The target is a nucleotide kinase.

Target sequence: MNALDTQVGGSHYKNMRFQPIELISLLGLDFFQGNVVKYVSRHHEKGGREDLDKARHYCQLAMSYGYGRERLPTKAQTARIAVFVSMNSLPAYTAKRFSRLISEGLMCRNWDLAMEIIDEITQGYDAQACSTDN

Starting nanobody, numbered sequentially along the chain: QVQLQESGGGLVQAGGSLRLSCAASGRDFRAYSMAWFRQTPGKEREFVAAIFAYRGSTLYADSVKGRLTISRGNAKNTVSLQMNVLKPDDTAVYYCAAKGVGSSAKYDYWGQGTQVTVSS

The two are predicted to dock like this:
């Protein structure tokens, strides 16, 4: 039995949700890349814009302190990213951008592109707020 | 230092069209994301449309989707907002805004605004 099978908490985890740590491990993401994935994958359920600001900040930290080589995900890794998006019901602005954020931003170490994609997701709050019925 | 100047505002009848332009000076805007915001008296500025620097992707407020189109003339350091099928609710002061990718999450540069008035 692995740590994910013994999770403590509410029934939320019993819905077989694909956890960020599983995706981070499968992709071999470093501390900075992993924190970006964590905050971008949860902002809609917890911190909203603040989580996106944190994700953006980790991109800036990676520019200053991160080291590593650019790489692309394999076809198998790309498929796992798509499963993660589906299983976690990411909001439309995030879902449409999540694979590109990881593959072209984070794994390619294009931090300006990664921050721009995060800014696109953040702007989605403004775009959708104008259409909210009351 | 960056300066933004809107133009093309005016009075138009409902159902009509108008094209706003934003000219940027003092700097090469190819590295800047550009947006349009609008404001009516007594309300906070609201987002209208953006065009992003690296991908050239566009984003629209749901209230204007399908009617407004943002585009960029990078060689001329301009961004335009084509406004079609205008409604009285589109009456507002329209502001052009810019931000640099990589340094700020906020729009740091703003124009003076151009008035759009849509009569019924």
């Amino acid at each position: 039995m692995n740590a994910l099978d013994t999770q403590v908490g509410g029934s939320h985890y019993k819905n077989m949700r694909f956890q960020p740590i599983e995706l981070i491990s499968l992709l071999g993401l470093d501390f900075f890349q992993g924190n970006v994935v964590k905050y971008v994958s949860r902002h809609h359920e917890k911190g909203g814009r603040e989580d996106l600001d944190k994700a953006r900040h980790y991109c800036q930290l990676a520019m200053s302190y991160g080291y590593g080589r650019e790489r692309l995900p394999t076809k198998a890794q790309t498929a796992r990213i798509a499963v993660f998006v589906s299983m976690n019901s990411l909001p439309a602005y995030t879902a449409k951008r999540f694979s590109r954020l990881i593959s072209e931003g984070l794994m390619c170490r294009n931090w300006d592109l990664a921050m721009e994609i995060i800014d696109e997701i953040t702007q989605g709050y403004d775009a959708q707020a104008c259409s909210t019925d009351n | 230092q960056v300066q933004l100047q809107e133009s093309g505002g005016g009075l138009v009848q409902a159902g009509g069209s108008l094209r706003l332009s934003c000219a940027a000076s003092g700097r090469d805007f190819r590295a800047y994301s550009m947006a349009w915001f609008r404001q009516t008296p007594g309300k906070e500025r609201e987002f209208v449309a953006a065009i992003f620097a690296y991908r050239g992707s566009t984003l629209y407020a749901d209230s204007v989707k399908g009617r407004l189109t943002i585009s960029r003339g990078n060689a001329k350091n301009t961004v335009s907002l084509q406004m079609n099928v205008l409604k009285p609710d589109d009456t507002a002061v329209y502001y052009c805004a810019a931000k640099g990718v990589g340094s700020s999450a906020k729009y740091d540069y703003w124009g003076q605004g151009t008035q759009v008035t849509v009569s019924s």

All structures here are predictions, and every effect on binding is computed from the modelled interface rather than measured.

The first variant combines F52W in CDR2 with Y107R in CDR3, and computed binding goes down sharply. In the starting design, binder Phe52 rests against target Glu116 and Glu120, while binder Tyr107 hydrogen-bonds to target Gln123. The variant has no reliable predicted pose, so its new contacts are unknown. Tryptophan may be too broad for the space against the helix, or arginine may be a poor partner for the glutamine, but the two effects cannot be separated. The starting sequence remains the working design.

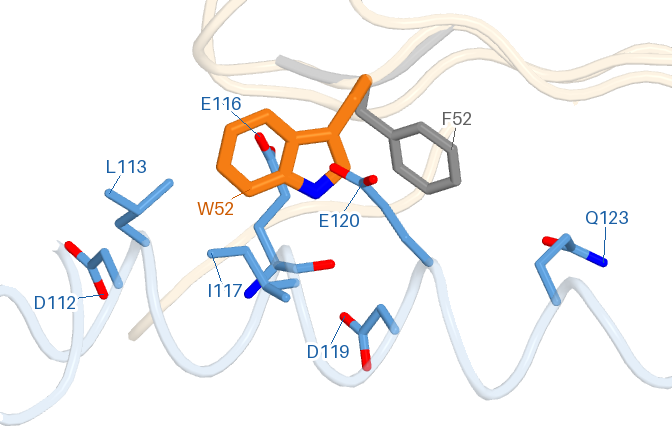
F52W, laid onto the earlier pose near target Glu116, Glu120 and Gln123, with the old side chain gray, the new one orange and target residues blue. The close-ups each come from a single predicted structure, whose polar contacts are dashed; a bond that most other predictions lack is treated as absent in the text.

Pairing F52Y with A105S in CDR3 is predicted to destabilize the complex severely. Each replacement adds only a hydroxyl, one to the ring lying on the target's glutamates and the other to the methyl group touching target Arg56. A hydroxyl needs room and, if buried, a hydrogen-bond partner. Either site might fail to provide these, though the model is too uncertain to show which.

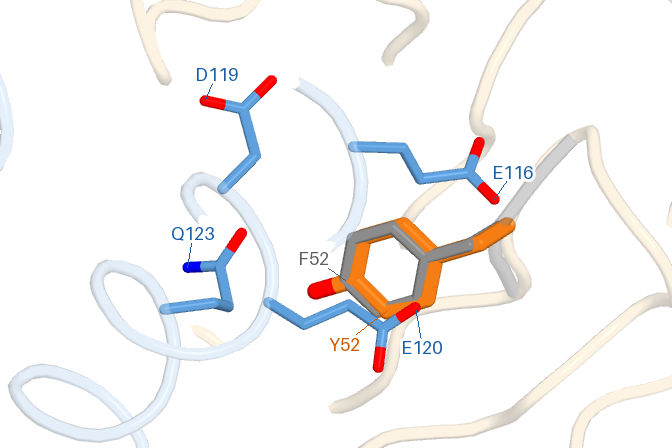
F52Y, laid onto the earlier pose beside target Glu116, Asp119, Glu120 and Gln123.

With A53G in CDR2 and A105P in CDR3, the nanobody underperforms badly in silico. Binder Ala53 normally hydrogen-bonds through its backbone to target Glu116, and binder Ala105 leans on target Arg56. Glycine loosens a backbone, whereas proline restricts it and removes an amide hydrogen. Either could reshape a contacting loop, and no dependable complex emerges.

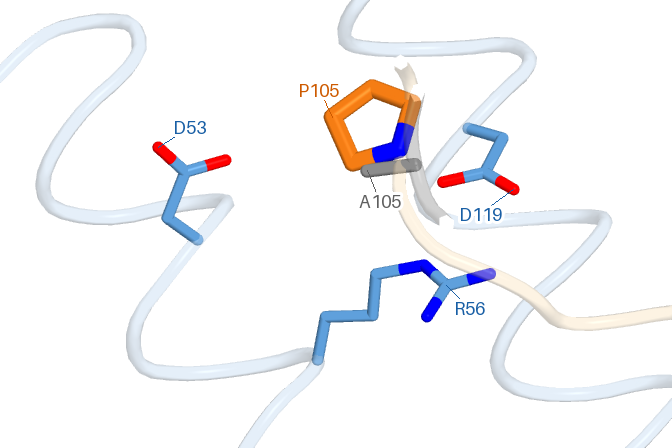
A105P, laid onto the earlier pose near target Asp53, Arg56 and Asp119.

S33Y, a single replacement in CDR1, sends computed binding far down. Binder Ser33 only grazes target Glu116, and with tyrosine there the nanobody cannot be placed with any certainty. A light contact does not imply spare room. The position probably suits a small polar group, and a ring may crowd the glutamate that CDR2 holds.

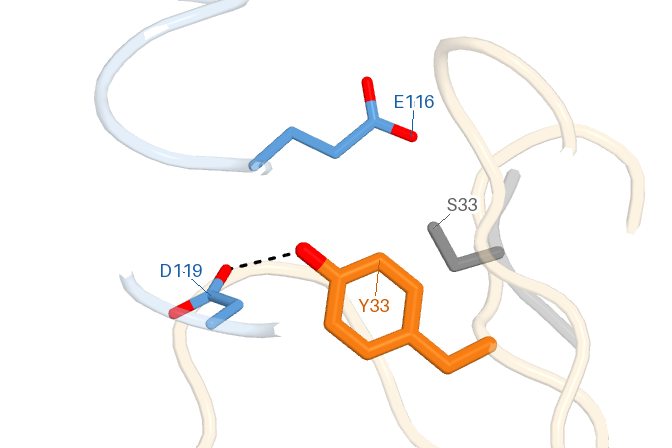
S33Y beside target Glu116 and Asp119.

R55S in CDR2 leaves computed binding about level. Binder Arg55 forms a salt bridge with target Glu120, makes a backbone hydrogen bond to target Glu116 and lies against target Arg100 and Leu113, which brings its positive charge close to that of Arg100. Serine has just a hydrogen bond to Glu120, and framework Ala61 also loses touch with target Cys130. Relief from repulsion plausibly offsets the lost contacts. The replacement is not adopted at this step.

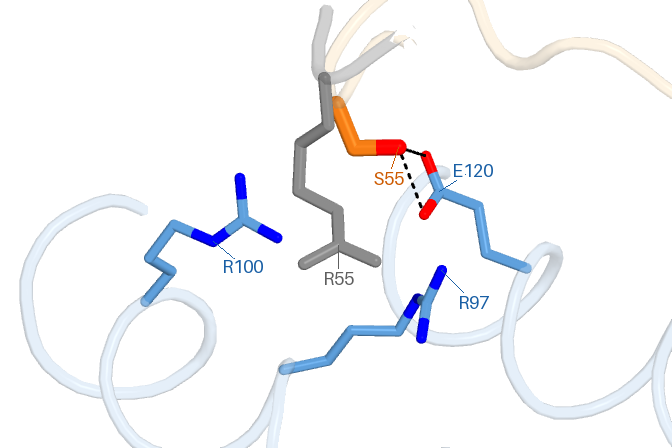
R55S near target Arg97, Arg100 and Glu120, with the old binder laid onto the new pose.

The variant carrying F52Y and the CDR3 replacement V101Y is predicted to destabilize the complex greatly. Binder Val101 sits against target Asp112, where a tyrosine would need much more space, and the ring at binder position 52 again gains a hydroxyl. No trustworthy pose is found. F52Y now appears in two poor variants, which casts suspicion on it without isolating it.

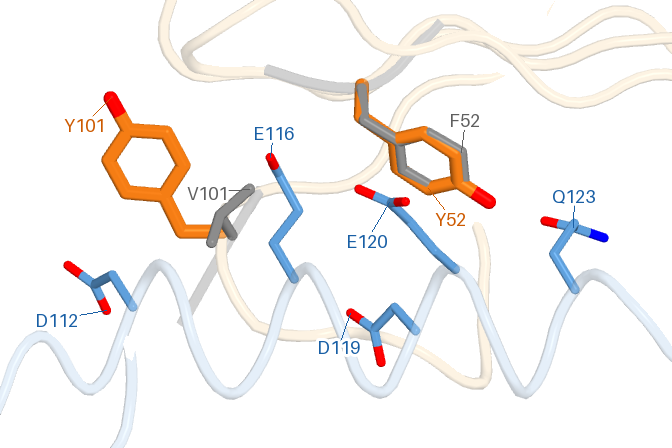
F52Y and V101Y, laid onto the earlier pose with target Asp112, Glu116, Asp119, Glu120 and Gln123.

Computed binding falls steeply when Y54N in CDR2 joins G102N in CDR3. Binder Tyr54 covers target Asp112, Leu113 and Glu116, with a hydrogen bond to Asp112 and a backbone one to Glu116. Binder Gly102 skims target Arg56, Gln60, Asp112 and Met115. Asparagine offers little nonpolar surface at the first site and adds bulk at the second. Either could matter, but the placement is too doubtful to tell.

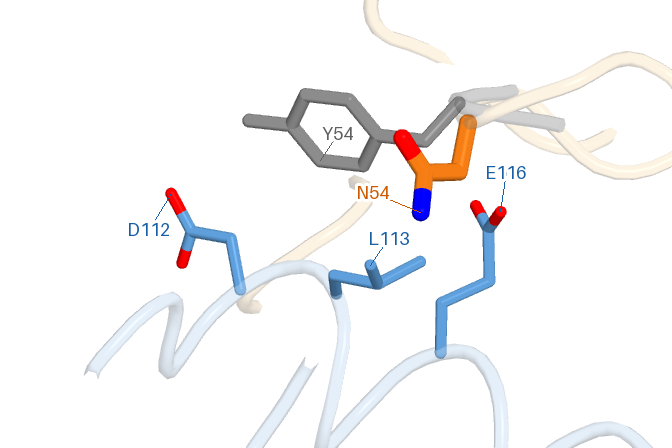
Y54N, laid onto the earlier pose against target Asp112, Leu113 and Glu116.

Y54R together with A105R underperforms by a wide margin in silico. Positive charge might seem suited to an acidic surface, yet binder position 54 also covers the hydrophobic target Leu113, and binder position 105 faces the positively charged target Arg56. Poorer packing, crowding and repulsion are all possible, with no credible pose to distinguish them.

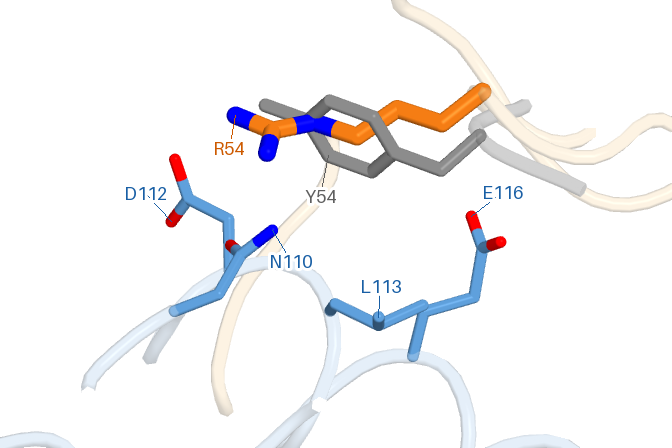
Y54R, laid onto the earlier pose among target Asn110, Asp112, Leu113 and Glu116.

A105D alone is predicted to destabilize the complex strongly. Aspartate could in principle pair with target Arg56, which the binder's alanine touches, but the model settles on no convincing arrangement. Target Asp53 and Asp119 are also nearby and could repel it. Since every replacement of Ala105 so far appears in a much poorer variant, a simple inference is that this snug site favors a methyl group over anything larger or more polar.

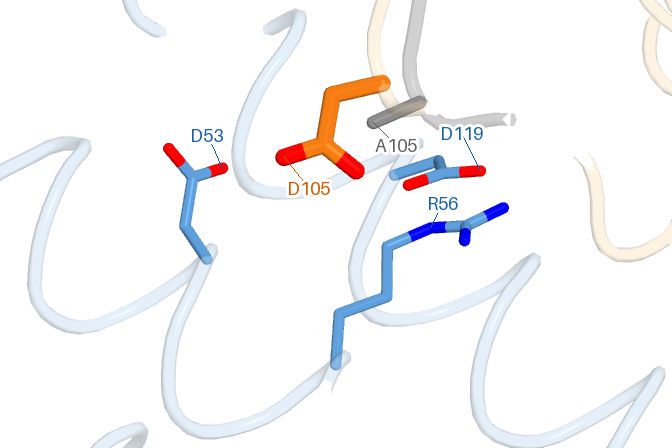
A105D, laid onto the earlier pose near target Asp53, Arg56 and Asp119.

When R55S is combined with G102A, computed binding goes up. Binder Ser55 now hydrogen-bonds to target Glu116 and Glu120, and through its backbone to target Arg100 and Glu116, without the arginine's like-charge contact. Binder Ala102 only brushes target Gln60, Asp112 and Met115, but contacts shift around it. Binder Val101 leaves target Asp112 for Met115 and gains a backbone hydrogen bond to target Arg56, and binder Ser33 gains a hydrogen bond to target Glu116. Binder Ser57 loses its bond to target Glu120, and binder Ala61 its contact with target Cys130.

Because R55S alone made little difference, G102A appears to contribute, either by itself or in concert with the serine. Alanine may steady CDR3 by limiting its backbone freedom. Both replacements enter the working design.

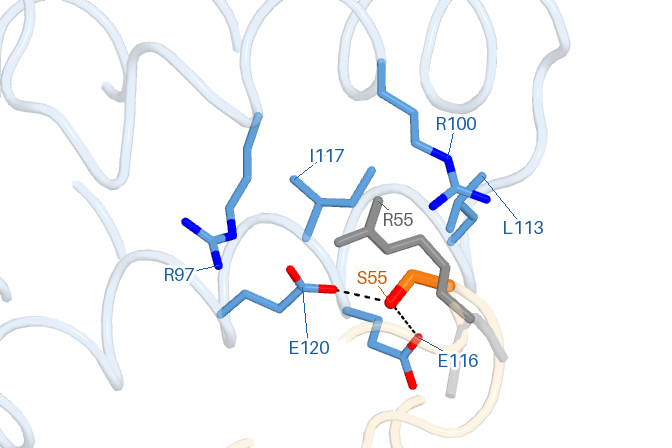
R55S with target Arg100, Leu113, Glu116 and Glu120.

Y54L, made on this new background, outperforms the working design in silico. By this stage binder Tyr54 no longer hydrogen-bonds to target Asp112, so its hydroxyl is less to lose. Leucine keeps the packing against target Asp112, Leu113 and Glu116 and the backbone bond to Glu116, while binder Val101 regains contact with Asp112. A compact hydrophobic side chain probably fits well over Leu113 and the carbon portions of the acidic residues, which would also agree with the poor variants containing asparagine or arginine here. Leu54 is carried forward.

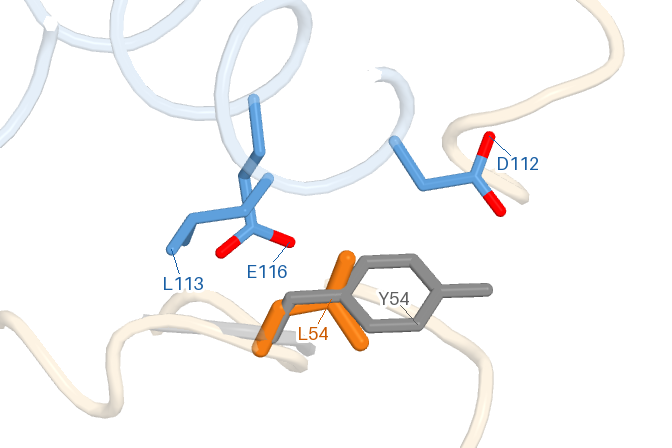
Y54L against target Asp112, Leu113 and Glu116.

F52L with the CDR3 replacement K99R brings a large drop in computed binding. Leucine remains hydrophobic but lacks the flat face that binder Phe52 lays on target Glu116 and Glu120. Binder Lys99 forms a salt bridge with target Asp119 while lying close to target Arg56, so a bulkier positive group could be awkward there. The pose is unresolved, and either replacement may be responsible.

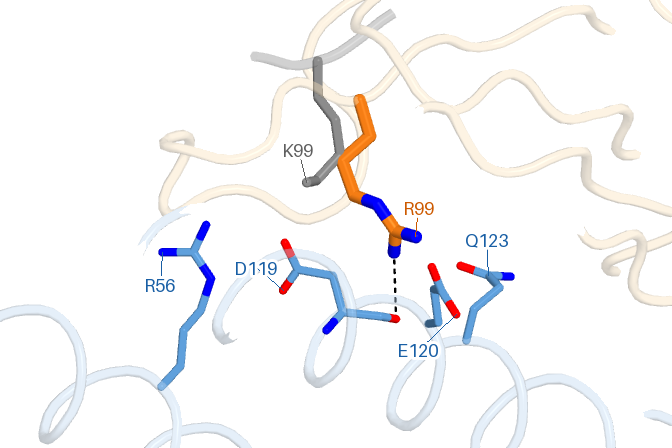
K99R near target Arg56, Asp119, Glu120 and Gln123.

Introducing A53I and S55Y is predicted to destabilize the complex markedly. Both enlarge small residues in the stretch of CDR2 that grips target Glu116, where binder Ser55 also bonds to target Arg100 and Glu120. A branched side chain or a ring could push that backbone out of hydrogen-bonding range, although the prediction offers no firm structure to confirm it.

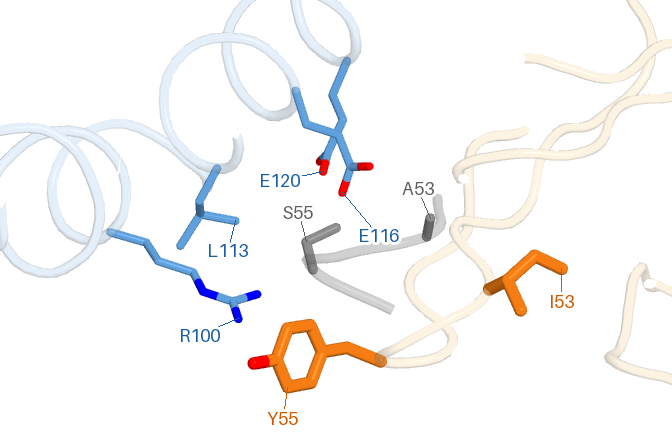
S55Y and A53I, laid onto the earlier pose with target Arg100, Leu113, Glu116 and Glu120.

The CDR2 pair S57N and L59Q underperforms in silico, plainly but less drastically. Binder Ser57 has only glancing contact with target Arg100 and Glu120, whereas asparagine lies against Glu120 and hydrogen-bonds to it. Binder Leu59 rests on target Tyr93 and Gln123. Glutamine keeps the Gln123 contact and bonds to the backbone of Glu120 but loses Tyr93, and binder Phe52 also comes against Gln123. The new hydrogen bonds, which must compete with water, may not repay the lost hydrophobic contact, though neither replacement is tested alone.

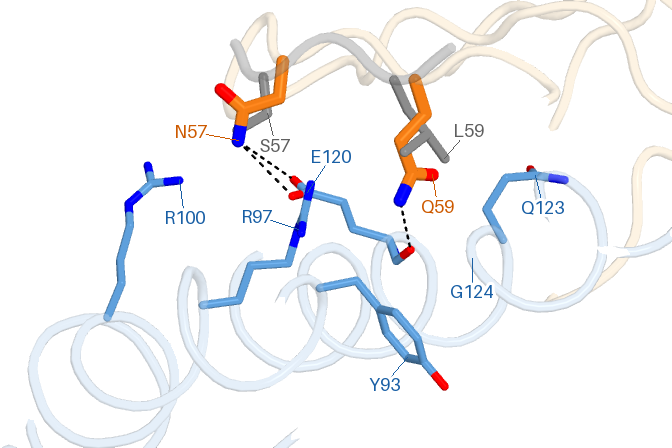
L59Q and S57N with target Tyr93, Arg100, Glu120 and Gln123.

With S33P and A105V, computed binding goes down substantially. Proline has no hydroxyl to maintain binder Ser33's hydrogen bond to target Glu116, and scarcely reaches that residue. Valine at binder position 105 meets target Thr122 in place of Arg56, and binder Val101 comes away from target Asp112 and Glu116. Binder Ser57 recovers its bond to target Glu120 and binder Lys99 is no longer close to Arg56, but these changes do not compensate. The pattern suggests a displaced CDR3 and a weaker hold on Glu116, without showing which costs more.

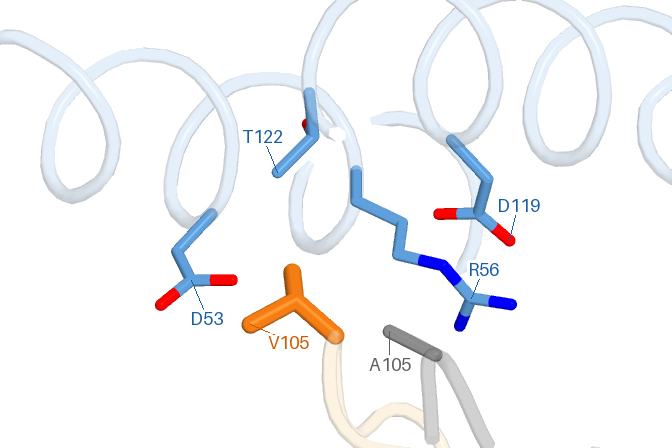
A105V near target Asp53, Arg56, Asp119 and Thr122.

F52S on its own is predicted to destabilize the complex heavily. It removes the binder's ring from target Glu116 and Glu120, and no well-defined pose remains. This isolates the importance of Phe52. Variants containing tryptophan, tyrosine or leucine here also fare poorly, albeit alongside other replacements, so the site probably needs the particular size and shape of a phenyl ring.

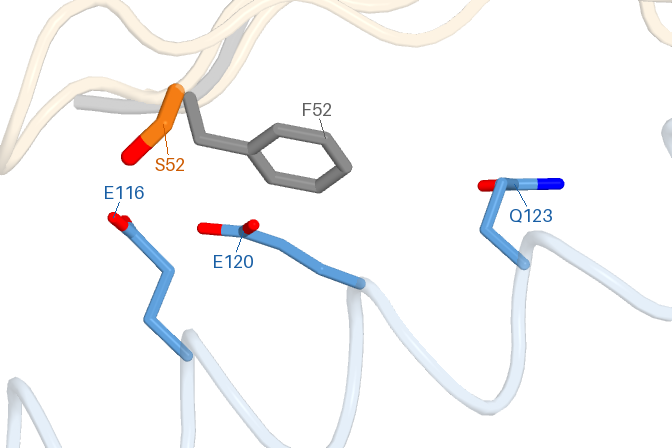
F52S, laid onto the earlier pose beside target Glu116, Glu120 and Gln123.

The best design overall carries Y54L, R55S and G102A, and it far outperforms the starting nanobody in silico, with a confidently predicted interface.

Final sequence: QVQLQESGGGLVQAGGSLRLSCAASGRDFRAYSMAWFRQTPGKEREFVAAIFALSGSTLYADSVKGRLTISRGNAKNTVSLQMNVLKPDDTAVYYCAAKGVASSAKYDYWGQGTQVTVSS

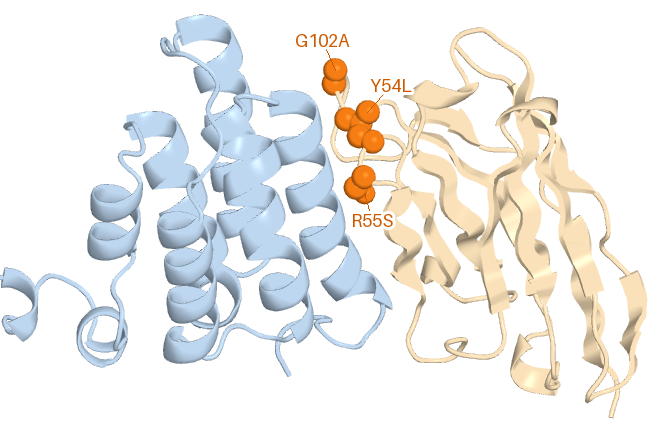
The whole final complex, with the target pale blue, the binder pale orange and the side chains that differ from the start shown as orange spheres.

The predictions favor a binder that fits closely along the target's acidic helix from Asp112 to Ala127, centred on Glu116. That glutamate takes hydrogen bonds from the binder's backbone at positions 53 to 55 and from its small polar Ser33 and Ser55. Nonpolar side chains supply the packing: binder Phe52 on target Glu116 and Glu120, Leu54 over target Leu113, Leu59 against target Tyr93 and Gln123, and framework Phe47 on target Gln123, Asp126 and Ala127. In CDR3, the favored arrangement keeps small alanines at positions 102 and 105, Val101 against target Asp112, Lys99 paired with target Asp119 and Tyr107 bonded to target Gln123.

The clearest predicted penalties come from removing the ring at binder position 52, putting a large ring at 33 or placing an acid at 105. The paired replacements argue more tentatively against bulk at 53 and 55, proline at 33 or 105, and polar side chains at 54 and 59. Although this surface is acidic, target Arg56 and Arg100 flank it, and the predictions favor close packing and well-placed hydrogen bonds over added positive charge.